A tryptophan at the tip of a helix was the most distinctive residue of this site on the target, listed as pyruvate kinase and possibly just one domain of it. The binder was a nanobody. Every structure and binding outcome described here was computed, and none was measured.

Target sequence: MLAIVDRLEEGYVVIELDGDMVDVPKKEVAGDVKAGDVVEKVDGIWRTNKEETKKRTAKIKQLMDEVWED

Starting nanobody: QVQLVESGGGPVEAGGSLRLSCAASGRTSSNILMAWFRQAPGKEREFLSVLHWALGITSIADSVKGRFTMSRDPAKITVYLQMNGLKPEDTAVYYCAATLFSEYFTRKSLFEYLDWGQGTQVTVSS

A model of the two together, with the target as the first chain:
Amino acid sequence: MLAIVDRLEEGYVVIELDGDMVDVPKKEVAGDVKAGDVVEKVDGIWRTNKEETKKRTAKIKQLMDEVWED
Amino acid sequence: QVQLVESGGGPVEAGGSLRLSCAASGRTSSNILMAWFRQAPGKEREFLSVLHWALGITSIADSVKGRFTMSRDPAKITVYLQMNGLKPEDTAVYYCAATLFSEYFTRKSLFEYLDWGQGTQVTVSS
């Protein structure tokens, strides 16, 4: 199950999971997770999925280039 | 709604540089798209650049590529437009715009959901 990191707060990380914003305690999130990462829960810890993050980043870049192009 | 405050405009001589800033507040997200536009007197509003704040990726219009660079502050939801080699034809009101990103964005729906700042005047004298 994949989620998207919305933002990091003091003590918790907000993720988008199945369209819902969910607060997750920072102790359950790997220390190198960043906003915009695609994350998955592995042995109780949310960790960045690097392949899915690259795919999402490339898709967003394409949309940005296409949406603003006249 | 996202509240946007631009700053950094003003008079500048041709060939000079300016850095515009835009700070976002209110209902925000690290997945915010932030953009710069400009509007010269009697002309339509012109897209300049857009940045996805969380990912740090940008797209920039061909007309200003090489002279203008968009960047972000790593600590807060603030973006910058670095403008170099300014010309009198760069004179315009520069606007910051923003929307929260959606994977279902189309060009039409994106324009319906942009929040706009008040604008900052840039005047390039020869």

Residues are numbered sequentially along each chain, not by an antibody scheme. In the starting model, target W68 lay among binder F37, F47, V50, L110, F111 and L114. CDR2 covered I60 and M64 on the same target helix, CDR1 hydrogen-bonded to a target strand at V5 and D6, and CDR3 formed salt bridges with target R56 and D70. Each trial mutated the best design so far, called the template.

In trial 1, V50->K/L114->G was predicted to lose affinity. Binder V50 in CDR2 had rested against target M64 and W68, whereas lysine kept only M64. Glycine in CDR3 gave up the leucine's contact with W68, and framework F37 and F47 lost the tryptophan too. The pair probably dismantled its nonpolar surroundings, and the template stayed unchanged.

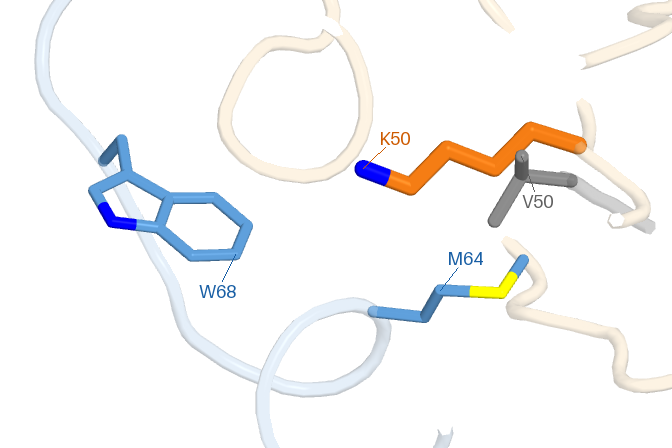
Binder V50->K is shown with the old side chain gray, the new one orange, and target M64 and W68 blue. Only one of the repeated predictions is pictured each time, with dashes for its possible hydrogen bonds; the discussion ignores those that don't recur across predictions.

Trial 2, L51->I/I57->Q, was computed to be strongly affinity-reducing. Within CDR2, L51 had only grazed target M64, while I57 had lain across target T57, I60, K61 and M64. The variant could not be placed reliably. A polar amide may suit that largely nonpolar surface poorly, though the mutations were not separated.

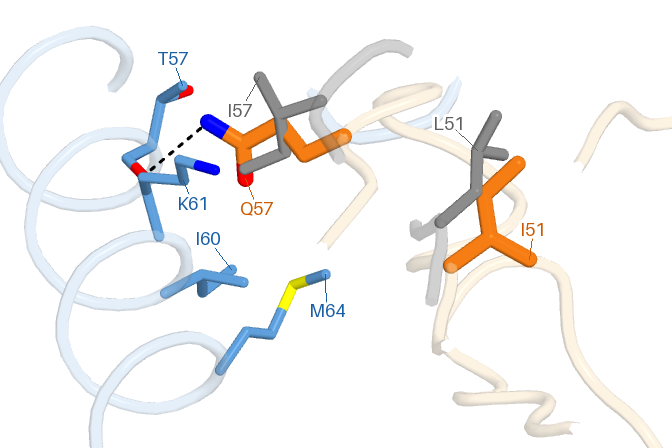
Binder I57->Q and L51->I appear with target T57, I60, K61 and M64.

Trial 3 set N31->F/H52->K against the template, which held a large predicted advantage. Binder N31 in CDR1 had hydrogen-bonded to target R56 and the V5 backbone, and H52 in CDR2 had covered target I60 and M64. No trustworthy arrangement emerged, but phenylalanine cannot make those bonds, and lysine would bring charge to a hydrophobic patch.

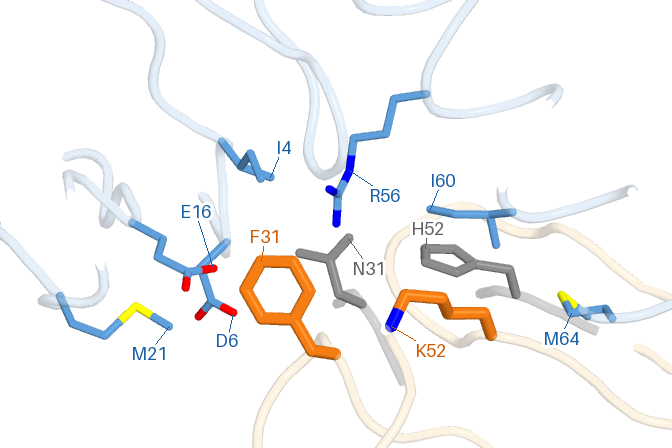
Binder N31->F/H52->K is drawn with target residues including D6, R56, I60 and M64.

Following E103->D/F105->L in trial 4, the binder was expected to bind more tightly. The shorter acid preserved the CDR3 salt bridge to target R56, and leucine brushed target L63, where phenylalanine had made no consistent contact. These small differences did not clearly explain the gain or assign it to either mutation. Both entered the template.

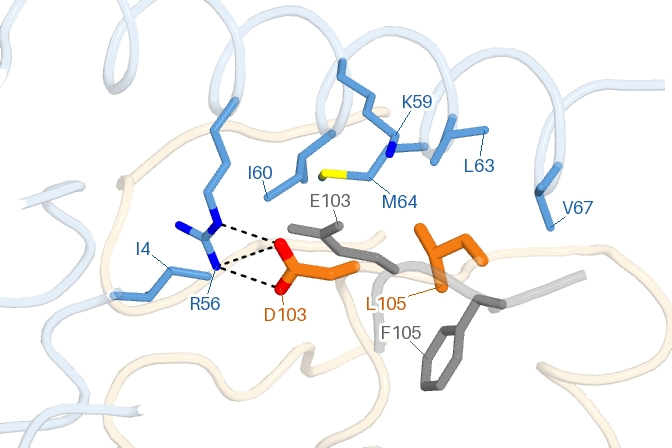
Binder E103->D/F105->L appears with target residues including R56, I60 and L63.

In trial 5, S30->N/L110->F seemed to hurt modelled binding. Asparagine in CDR1 still bonded to the backbone of target D6, and phenylalanine in CDR3 met target V67 as leucine had. However, neighbouring binder N31 lost its hydrogen bond to the target V5 backbone, suggesting a disturbed fit along the strand.

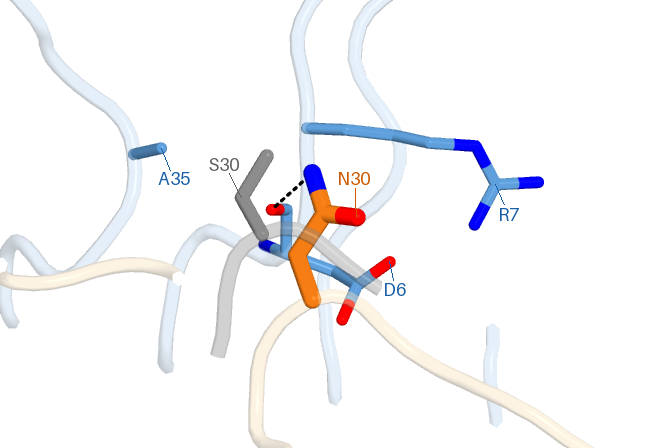
Binder S30->N is shown beside target D6, R7 and A35.

The L110->F/F111->L variant of trial 6 was predicted to lose affinity. In the current template, binder L110 touched target V67 and F111 had no persistent partner. After the swap, both CDR3 positions met target W68, and position 110 left V67. Extra contact with the tryptophan was apparently not enough to improve the design.

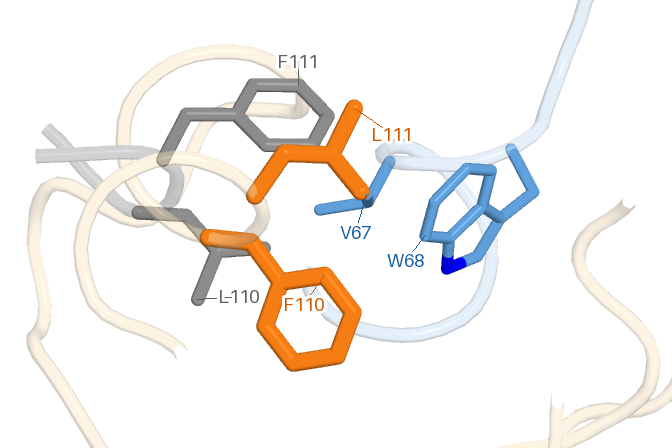
Binder L110->F/F111->L is drawn with target V67 and W68.

Trial 7, I57->L/D103->E, was classed by the prediction as affinity-reducing. Leucine reached the same helix residues as isoleucine, but the restored glutamate failed to hold the salt bridge to target R56. Binder N31 also lost its bond to target V5. Those polar losses offered a likelier explanation than the conservative CDR2 change.

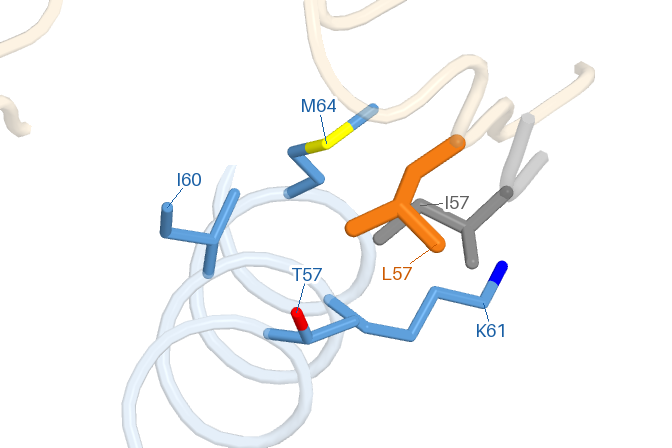
Binder I57->L appears against target T57, I60, K61 and M64.

Trial 8 compared S29->D/D103->T with the template, and the computed advantage went to the template. Binder S29 in CDR1 had hydrogen-bonded to target D6, whereas aspartate merely skimmed target R7. Threonine in CDR3 traded the R56 salt bridge for a glancing contact with target L63. Putting an acid near an acid, and removing one from beside a base, could each have been costly.

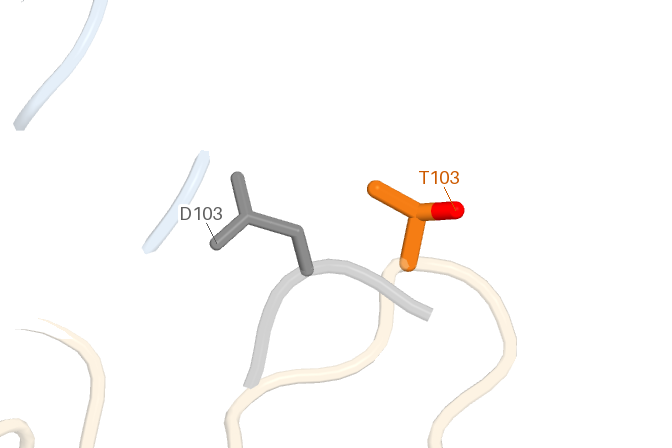
Binder D103->T is shown with the old binder laid onto the new pose and no target residue near enough to draw.

After L105->F/L114->F in trial 9, the binder was expected to bind less tightly. Position 105 remained at the fringe of target L63, while binder F114 gained contact with target W68 and binder F101 with L63. Over in CDR1, N31 lost its bond to target V5. Added CDR3 bulk may have shifted the binder at the strand's expense.

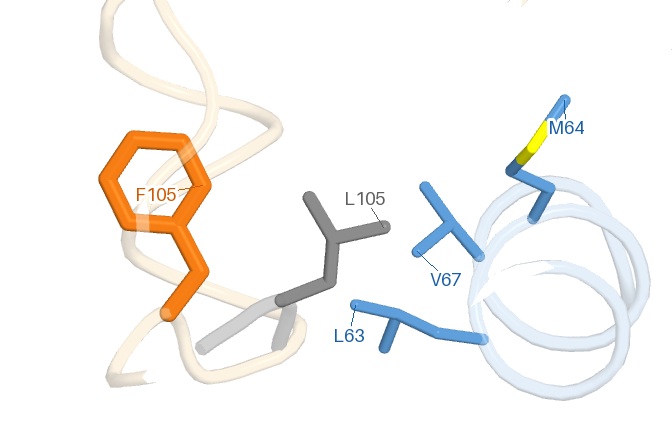
Binder L105->F is drawn near target L63, M64 and V67.

In trial 10, S30->N/I57->L/F111->L appeared to weaken predicted binding. Binder L111 picked up target V67 and W68, but N30 lacked the serine's bond to the target D6 backbone, and L57 fell short of target I60. Binder N31 and L55 also let go of target V5 and T57, respectively. Gains at the helix tip seemingly could not repay these losses.

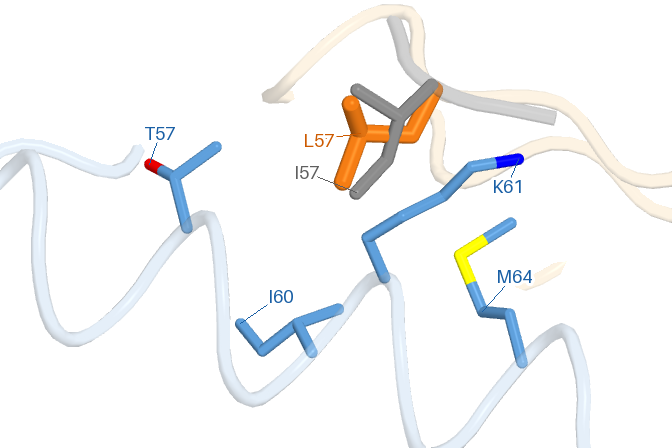
Binder I57->L is shown with target T57, I60, K61 and M64.

Trial 11, L33->N/A35->D/L105->I, lost affinity in the prediction. In CDR1, asparagine surrendered the leucine's contact with target M64, and the new aspartate found no target partner. Binder I105 settled against target L63, yet the D103 salt bridge to target R56 and the N31 bond to target V5 both disappeared. No single mutation could be blamed.

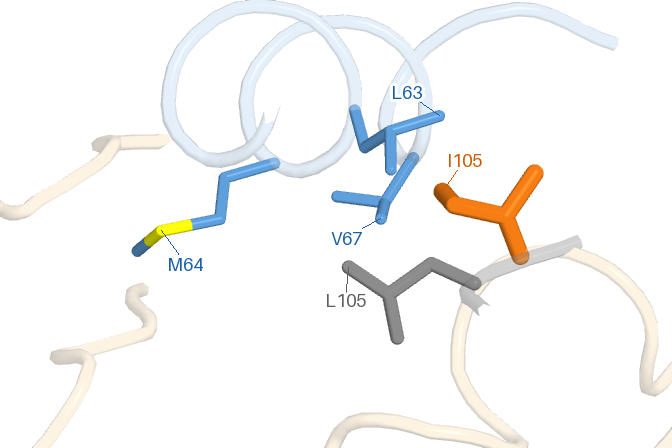
Binder L105->I appears beside target L63, M64 and V67.

Trial 12, T28->I/I57->L/F101->Y, was computed to be affinity-enhancing. Tyrosine in CDR3 lay against target R56 and I60, where the template's phenylalanine had lacked a stable contact. Binder I28 in CDR1 grazed target R7, and L57 kept the isoleucine's helix contacts. Binder S59 gained a hydrogen bond to target W68, although L33 drew back from target M64 and binder R27 approached the like charge of target R7. Tyrosine, an aromatic ring with a polar tip, plausibly suited a spot between charged and nonpolar residues, but its effect was not isolated. All three mutations were carried into the template.

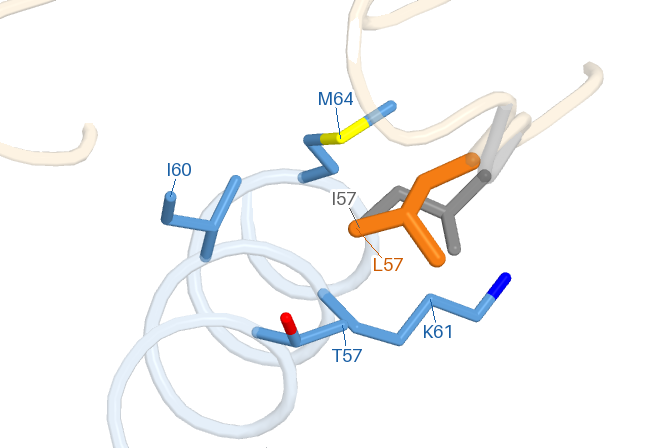
Binder I57->L is drawn alongside target T57, I60, K61 and M64.

Trial 13 matched N31->Y/L33->A/T106->A against this template, which kept a large predicted advantage. Tyrosine reached target E16 and M21 in place of the V5 backbone, and A33 lost even a light touch on target M64. In CDR3, A106 met target L63, while R107 slipped off target E66 and V67. The new contacts were apparently poor substitutes for the old.

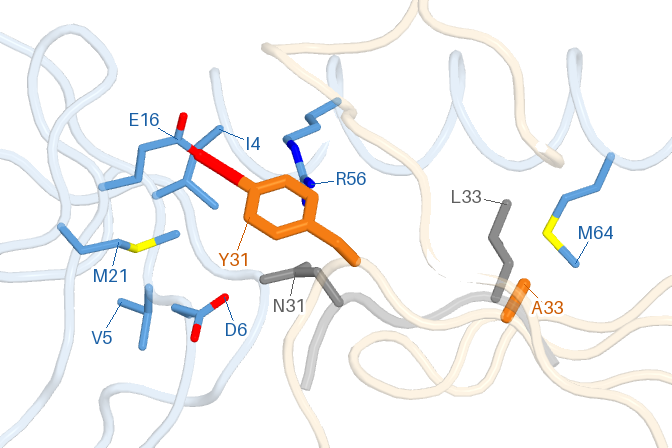
Binder N31->Y/L33->A appears with target residues including V5, E16, M21 and M64.

Following L55->R/L105->V in trial 14, the binder was expected to bind far less tightly. Binder L55 in CDR2 had nestled against target G36 and T57. Arginine kept T57, bonded to the target A35 backbone and formed a salt bridge with target D37, while V105 stayed marginal. However, binder A54 lost target A35 and N31 lost target V5, so accommodating the long, charged side chain may have displaced nearby loops.

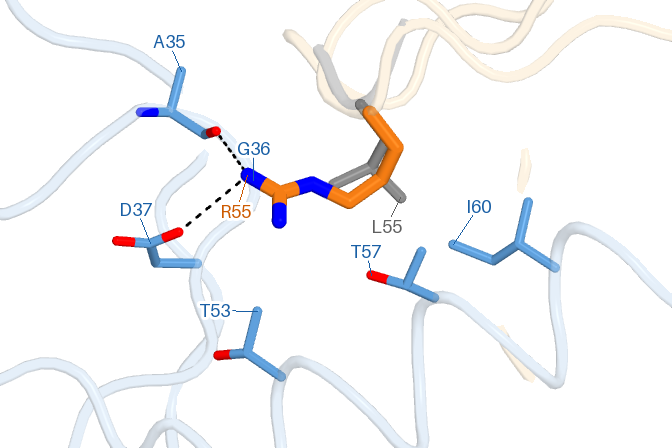
Binder L55->R is shown with target residues including A35, G36, D37 and T57.

In trial 15, L57->Q/L105->I seemed to hurt computed binding badly. Glutamine bonded to the target T57 backbone but abandoned target I60, while position 105 still only brushed target L63. Binder H52 lost target M64, and R107 lost its bond to the target E69 backbone. Together with trial 2, this suggested that binder position 57 needed a hydrophobic side chain.

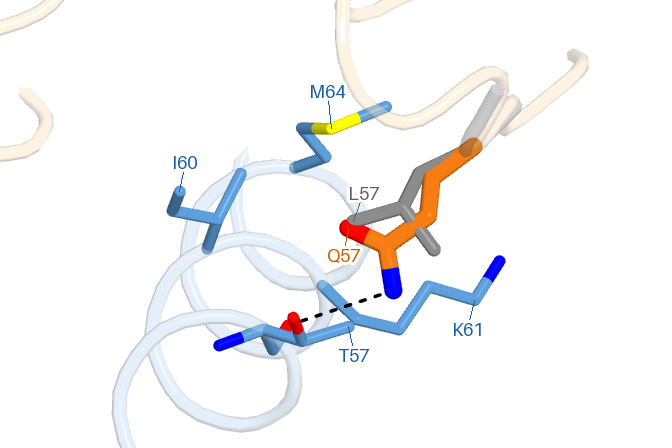
Binder L57->Q is drawn against target T57, I60, K61 and M64.

The N31->V/A54->V/S59->K variant of trial 16 was predicted to lose a great deal of affinity. In the template, N31 bonded to target V5, A54 touched target A35, and S59 in CDR2 sat on target M64 while bonding to D65 and W68. The variant's placement was too uncertain to read. Losing an amide and enlarging small residues at close contacts could all have contributed.

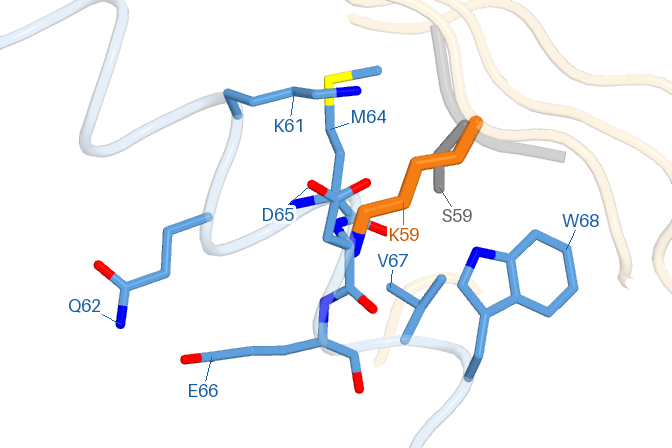
Binder S59->K, with the variant laid onto the earlier design's pose, appears near target residues including M64, D65 and W68.

Trial 17, I28->W/V50->M, was classed as affinity-reducing in the prediction. Tryptophan skimmed target R7 as isoleucine had, and methionine retained the valine's contact with target M64. Binder L33 regained M64, and R27 moved away from target R7. These apparently harmless changes did not explain the loss, and the template stood.

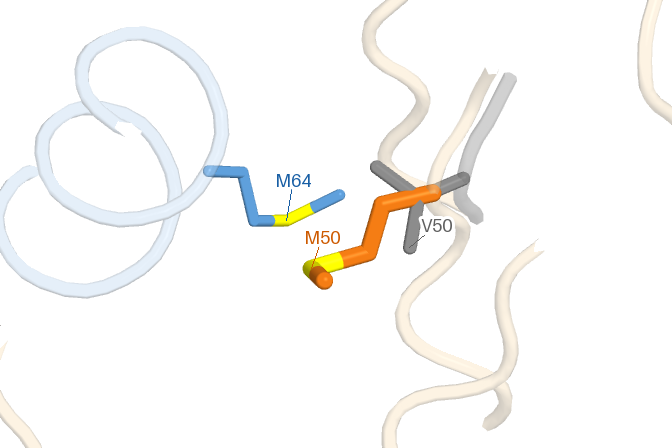
Binder V50->M is shown beside target M64.

The best design overall came from trial 12 and carried T28->I/I57->L/F101->Y/E103->D/F105->L. It was predicted to be far better than the starting nanobody, with moderate confidence in its modelled interface.

Final nanobody: QVQLVESGGGPVEAGGSLRLSCAASGRISSNILMAWFRQAPGKEREFLSVLHWALGLTSIADSVKGRFTMSRDPAKITVYLQMNGLKPEDTAVYYCAATLYSDYLTRKSLFEYLDWGQGTQVTVSS

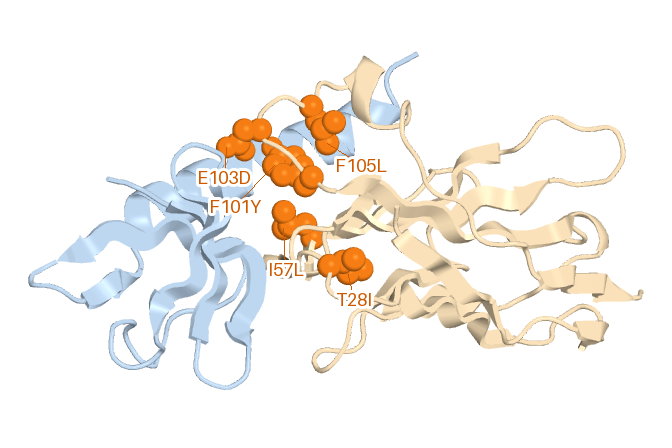
The whole final complex is shown with the target pale blue, the binder pale orange and side chains that differ from the start as orange spheres.

The predictions favored a binder that held the target's helix and strand together, though mutations always came in groups, so preferences at single positions remain inferences. On the helix, they favored leucine or isoleucine at binder position 57, with V50 and H52 helping to cover target M64, and a small polar S59 bonding to target D65 and W68. Framework F47 and A61 flanked that tryptophan, while nonpolar A54 and L55 fitted target A35 and G36. Along the strand, they favored small hydrogen-bonding residues at binder positions 29 to 31, especially N31, whose bond to target V5 vanished in many poorer variants. In CDR3, the preferred combination placed aromatic Y101 and acidic D103 at target R56, leucine at 105, and basic R107 at target D70.

The predictions disfavored variants with glutamine at binder position 57, positive charge at 50, 52, 55 or 59, or an aromatic residue or valine at 31. They also gave no reward for extra packing around target W68, or a new salt bridge, when the established strand bonds were lost along the way.